# Fitting a nanobody to a helical patch on a CARD protein

The target, a CARD domain-containing protein from *Oncorhynchus*, poses a problem of mixed chemistry. Its helical binding site sets leucine and phenylalanine side chains among charged and hydroxyl-bearing ones, so a binder must cover greasy surface without stranding polar groups away from water. Here, the binder was a 121-residue nanobody.

All structures and effects on binding come from a structure prediction model and are presumably sensible estimates, but none was measured.

Target sequence: LAVDQLRFVRPKFVENVTEPTIKRLLDGLLQKKVVNDDEKDSVNVIAERADKARAIIDMVLKKGINACLILKTLLCEFDPFFFSDLCLS

Starting nanobody: QVQLVESGGGLVQAGGSLRLSCTASGYIERFNLLAWYRQAPGKERELVAAIDKGGDTKYADSVKGRFTISRDNTKNTVSLQMDSLKPEDTAVYYCNAILLRPELGIIDLFWGQGTQVTVSS

This is the structural model for those sequences.
Amino acid sequence: LAVDQLRFVRPKFVENVTEPTIKRLLDGLLQKKVVNDDEKDSVNVIAERADKARAIIDMVLKKGINACLILKTLLCEFDPFFFSDLCLS
Amino acid sequence: QVQLVESGGGLVQAGGSLRLSCTASGYIERFNLLAWYRQAPGKERELVAAIDKGGDTKYADSVKGRFTISRDNTKNTVSLQMDSLKPEDTAVYYCNAILLRPELGIIDLFWGQGTQVTVSS
Repeated sequence: LAVDQLRFVRPKFVENVTEPTIKRLLDGLLQKKVVNDDEKDSVNVIAERADKARAIIDMVLKKGINACLILKTLLCEFDPFFFSDLCLS
Repeated sequence: QVQLVESGGGLVQAGGSLRLSCTASGYIERFNLLAWYRQAPGKERELVAAIDKGGDTKYADSVKGRFTISRDNTKNTVSLQMDSLKPEDTAVYYCNAILLRPELGIIDLFWGQGTQVTVSS
């Protein structure tokens, strides 16, 4: 389901998500209360883009199916071309 | 419910042109992404072109400079102008739309039934 789908696309997400999309995703996850301020700050202190991506997707995967659905909707909203590439190709 | 209906496919000689059209039963400006995909026999379906709410576009490398995606919000259509057609462009072409309903956590995907494009050498 949603968890399995994100797990499947994790390699492409990590390899290809951009810094601007990461920032938008973190803001959205905070707004939707999937993450708190400490969790957002823990990602922001990471230097490497790919490690930020790993932190975001792994944190969301651990939080369960509703968190995963929210991440998918945020990705579709903020980067629809990337969402299409990840989930429809 | 949203329905997508493609038209404009057919048989054309290499070097020719076709224009595909996809008409939606709802307001297309609500869709997060509108796209054309294609699938040739024995191959996986691939993105050809896409256009987002803001009018930004993306193209497969194999069609850049030859194909143009556009939309007309007043006619609820998304179109694919295909110029300089090659036999390699032969495929079934599908219209695709993504509708995000973020309050519900729902991503709706809509597909047309497809239209055949055949390019003869």

Residues are numbered sequentially along each chain, not by an antibody scheme. At the start, the nanobody's CDR1 and CDR2 gathered around target Phe81, its CDR3 lay against target residues from Lys72 to Leu88, and its framework Tyr37 hydrogen-bonded to target Ser84. Each substitution was made in, and compared with, the best design so far, called the template.

## 1. P102R

P102R was predicted to boost binding greatly. Pro102, in CDR3, had made no steady contact with the target, whereas arginine lay against target Glu77 and formed a salt bridge with it. Binder Asn32 also came to rest on target Cys76. The ion pair may have helped, as may freeing the loop from proline's rigid ring. This design became the template.

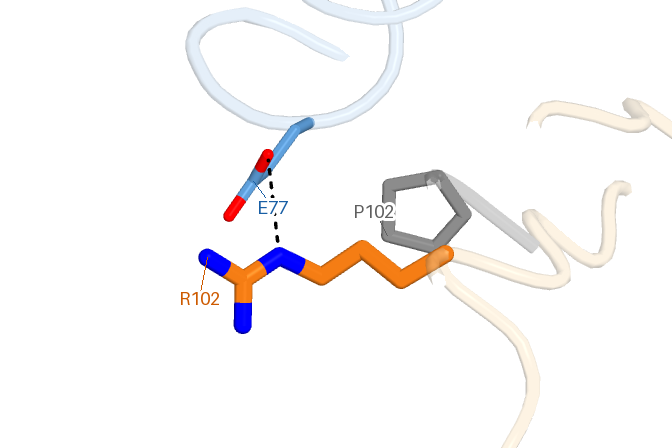
P102R beside target Glu77, with the old side chain in gray, the new one in orange and target residues in blue. Each close-up shows one of several predicted models, with close polar atoms joined by dashes; the discussion ignores those that don't recur across predictions.

## 2. D52L

With D52L, the modelled interface deteriorated sharply. In CDR2, Asp52 had rested on target Phe81, and leucine reached Pro80 as well. Some contacts formed elsewhere, but binder Ile98 and Leu109 both lost target Leu88, and binder Asn32 lost Cys76. Leucine's particular shape may have shifted the whole nanobody. Asp52 stayed.

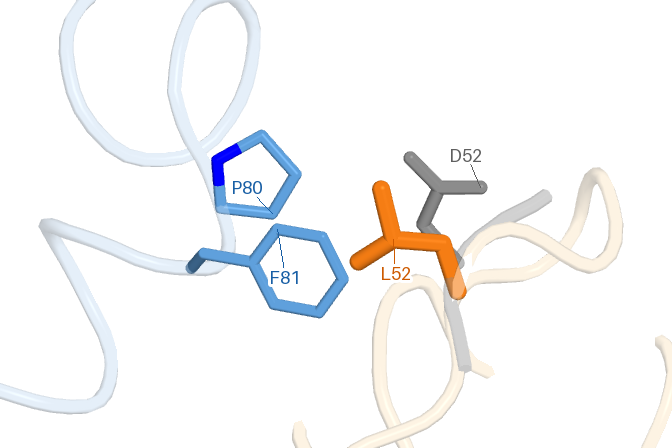
D52L with target Pro80 and Phe81.

## 3. L100I

Predicted affinity decreased steeply with L100I. This CDR3 residue traded target Thr73 for Cys76 while keeping Glu77. The backbone of binder Gly105 gained a hydrogen bond to Thr73, but binder Asn32 left Cys76. The two side chains are isomers, so the likely issue was shape: isoleucine branches closer to the backbone. The template kept leucine.

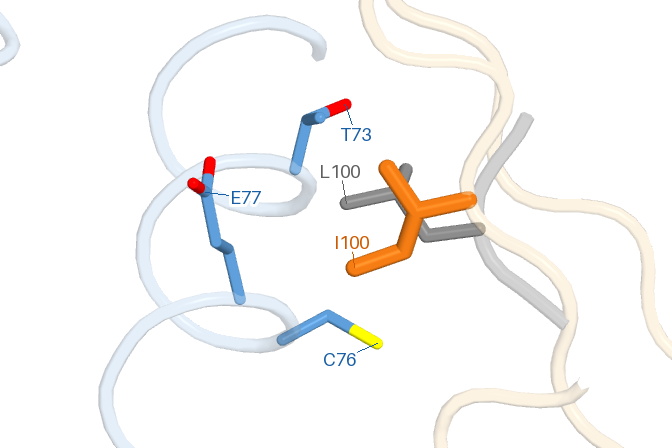
L100I with target Thr73, Cys76 and Glu77.

## 4. I107S

The I107S design was predicted to bind far worse. Ile107, in CDR3, had nestled among target Lys72, Thr73, Cys76 and Phe83. With serine, the model could not place the nanobody reliably, so no new contacts can be described. A small polar side chain probably could not replace this nonpolar anchor, and Ile107 was retained.

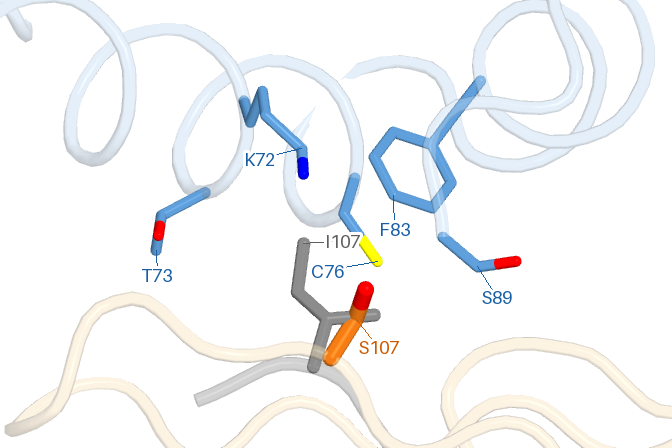
I107S with target Lys72, Thr73, Cys76, Phe83 and Ser89.

## 5. N96R

N96R was predicted to diminish binding. Asn96, at the base of CDR3, had only grazed target Leu88. Arginine hydrogen-bonded to target Ser84, and binder Leu109 picked up Ser89, but both Ile98 and Leu109 lost their hold on Leu88. A charge here may have disturbed nonpolar packing that was worth more than the new bond. The substitution was dropped.

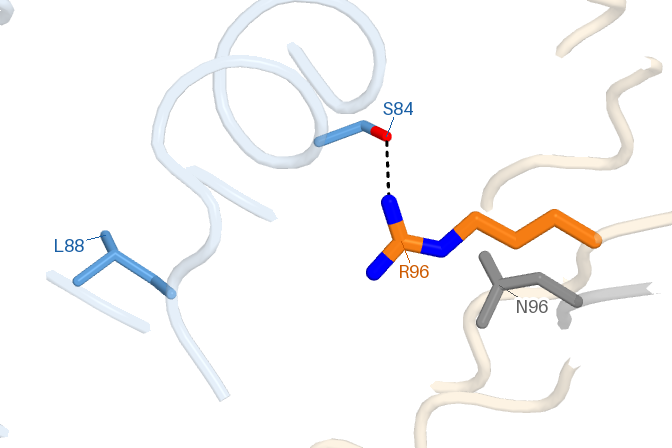
N96R with target Ser84 and Leu88.

## 6. G105L

The modelled interface improved with G105L. Gly105, in CDR3, had scarcely reached target Thr73, while leucine settled against both Thr73 and Ile70. The added nonpolar coverage plausibly explains the gain, which came even though binder Arg102 now sat near the like charge of target Lys32. The template now carried P102R + G105L.

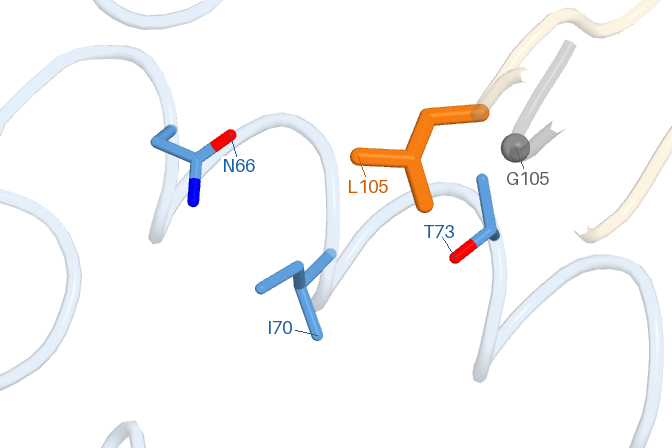
G105L with target Asn66, Ile70 and Thr73.

## 7. R102I

R102I left predicted affinity essentially unchanged. Isoleucine gave up the salt bridge to target Glu77 and only brushed that residue, Thr73 and Lys32. It also removed the positive charge near target Lys32, so lost attraction and relieved repulsion may have cancelled. Alternatively, much of the earlier gain may have come from removing proline. Arg102 stayed, though its salt bridge appeared dispensable in this template.

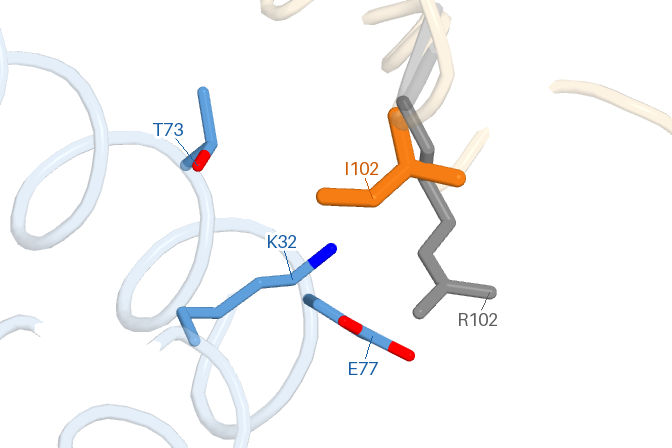
R102I with target Lys32, Thr73 and Glu77.

## 8. N96D

Predicted affinity decreased with N96D. Asparagine's faint touch on target Leu88 gave way to no lasting contact, and binder Tyr37, Ile98 and Leu109 all lost Leu88. Both charges tried here had now disrupted the same patch, suggesting that a neutral residue suits this spot beside a target leucine. Asn96 remained.

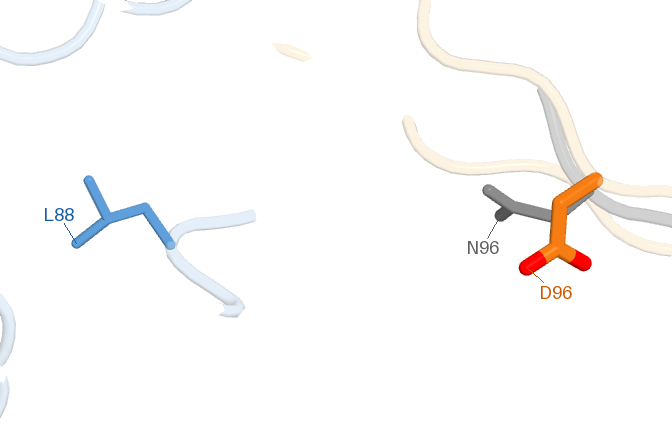
N96D with target Leu88.

## 9. N32L

The N32L design was predicted to bind about as well as the template. In CDR1, leucine kept asparagine's contact with target Cys76 and added Pro80, while binder Leu100 and Ile107 slipped off target Thr73. The gain and losses may have balanced, and the substitution was not adopted.

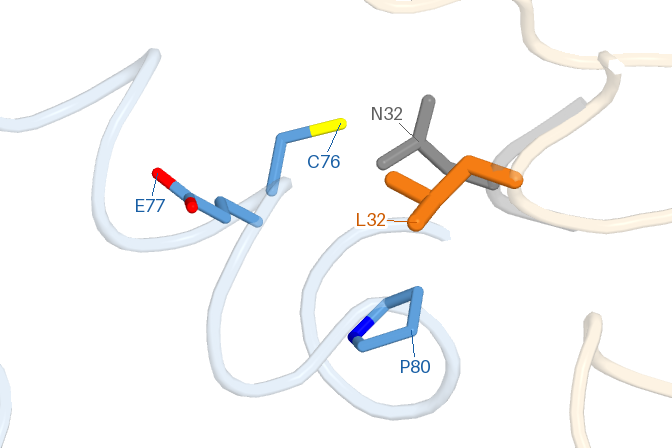
N32L with target Cys76, Glu77 and Pro80.

## 10. L33V

L33V caused the modelled interface to deteriorate. Like the leucine it replaced in CDR1, valine touched target Pro80 and Phe81. However, binder Asp56 lost Phe81 and binder Ile98 lost Leu88. The shorter side chain may have seated the nanobody differently, loosening contacts elsewhere. Leu33 was kept.

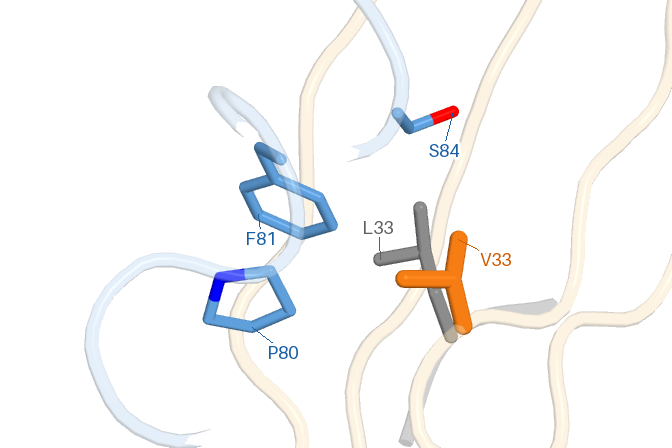
L33V with target Pro80, Phe81 and Ser84.

## 11. A50L

A50L was predicted to diminish binding severely. Both alanine and leucine at this CDR2 position contacted target Phe81, so the extra bulk found no new partner. Binder Leu100 gained target Cys76, while Ile98 lost Leu88. Alanine probably left room for the aromatic ring that leucine crowded, and it stayed in the template.

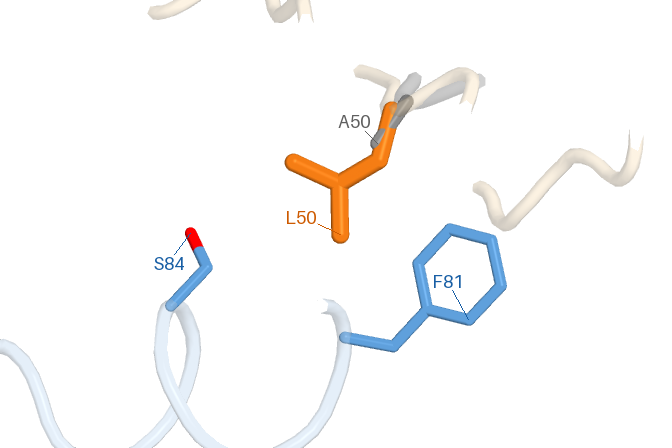
A50L with target Phe81 and Ser84.

## 12. N32A

Predicted affinity held roughly steady with N32A. Alanine only skimmed target Cys76 and Pro80, and binder Leu100 took up contact with Cys76. Since both leucine and alanine were tolerated, asparagine's amide seemed to contribute little. The template was unchanged.

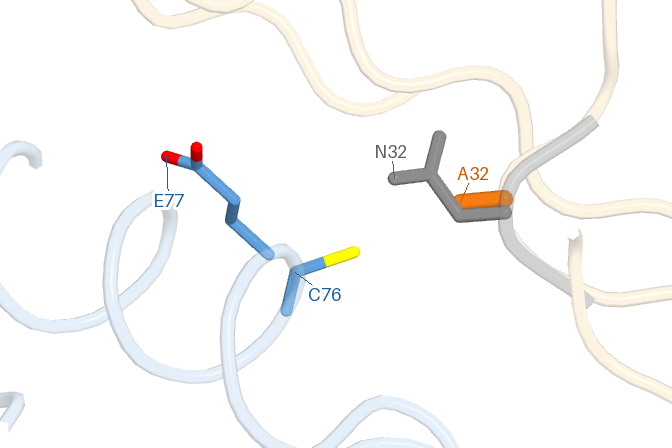
N32A with target Cys76 and Glu77.

## 13. N32P

The N32P design was predicted to bind worse. Its contacts resembled those of the alanine variant: a light touch on target Cys76 and Pro80, with binder Leu100 gaining Cys76. Contacts therefore do not explain the difference. Proline restricts the backbone and lacks an amide hydrogen, which may have strained CDR1. Asn32 was retained.

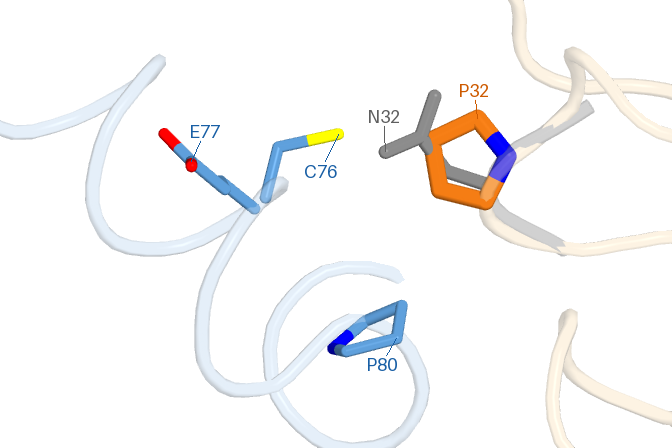
N32P with target Cys76, Glu77 and Pro80.

## 14. D52I

D52I made no appreciable difference to predicted binding. Isoleucine kept aspartate's contact with target Phe81 and added Pro80, as leucine had, but without the losses elsewhere. This suggests that leucine's trouble lay in its shape more than in the loss of charge, although the two were tried on different templates. Asp52 stayed.

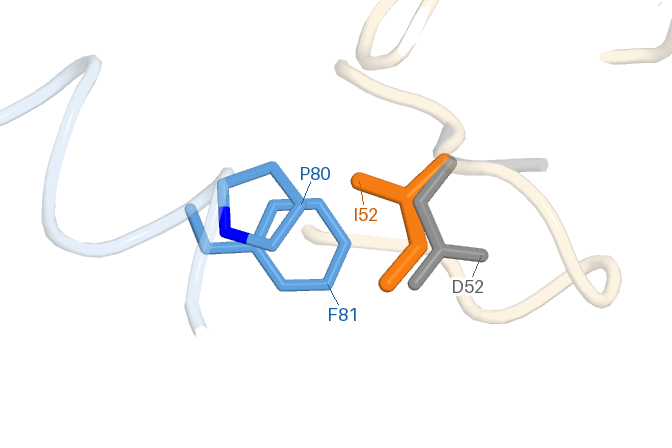
D52I with target Pro80 and Phe81.

## 15. I107V

With I107V, the modelled interface was about as good as before. Valine held on to target Lys72, Cys76 and Phe83 but missed Thr73, and binder Arg102 no longer lay snugly against Glu77. Set beside the serine result, this suggests that a branched nonpolar side chain mattered more here than its exact length. The template kept isoleucine.

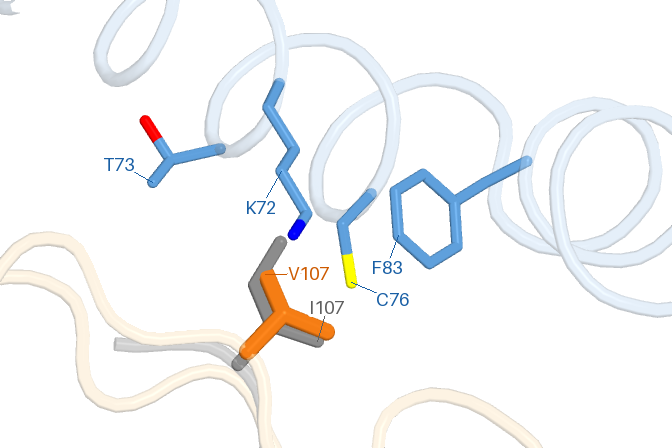
I107V with target Lys72, Thr73, Cys76 and Phe83.

## 16. L109I

Predicted affinity increased with L109I. Both isomers at this CDR3 position rested on target Leu88, and binder Tyr37 actually lost its contact with that residue, so the contacts do not account for the gain. Isoleucine's preference for an extended backbone may have steadied the end of the loop. The substitution was carried forward.

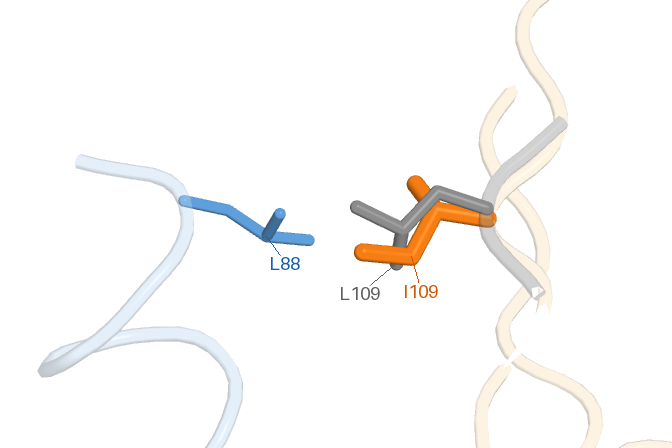
L109I with target Leu88.

## The final design

The best design overall was P102R + G105L + L109I, with every substitution in CDR3. It was predicted to bind far better than the starting nanobody, and its interface was modelled with confidence. In this model, binder Leu105 lay against target Leu69 and Thr73.

Final nanobody: QVQLVESGGGLVQAGGSLRLSCTASGYIERFNLLAWYRQAPGKERELVAAIDKGGDTKYADSVKGRFTISRDNTKNTVSLQMDSLKPEDTAVYYCNAILLRRELLIIDIFWGQGTQVTVSS

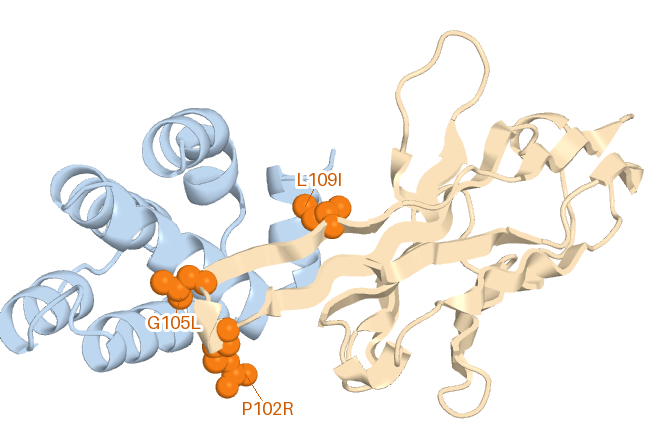
The final complex, with the target in pale blue, the binder in pale orange and side chains that differ from the start as orange spheres.

## What this target wants from a binder

Along the target surface from Leu69 to Phe83, the predictions favor well-fitted nonpolar side chains in CDR3: leucine at binder position 100, leucine at 105, and isoleucine or valine at 107. At binder position 102, arginine can pair with target Glu77, though isoleucine did about as well.

Around target Pro80 and Phe81, they favor leucine at binder position 33, a small alanine at 50, and aspartate or isoleucine at 52. Binder position 32 accepts asparagine, alanine or leucine. Near target Leu88, the favored arrangement has binder Ile98 and Ile109 covering the leucine, with a neutral Asn96 alongside. Binder Ile98, Tyr37, Asp56 and Lys58 all contact the target but were never varied, so their preferences are unknown.

In the binder, the predictions argue against charge at 96, serine at 107, proline at 32, extra bulk at 50, valine at 33, leucine at 52 and isoleucine at 100. A new local contact did not guarantee better predicted binding, and several of the poorer designs loosened the packing on target Leu88, so each substitution should be judged across the whole interface.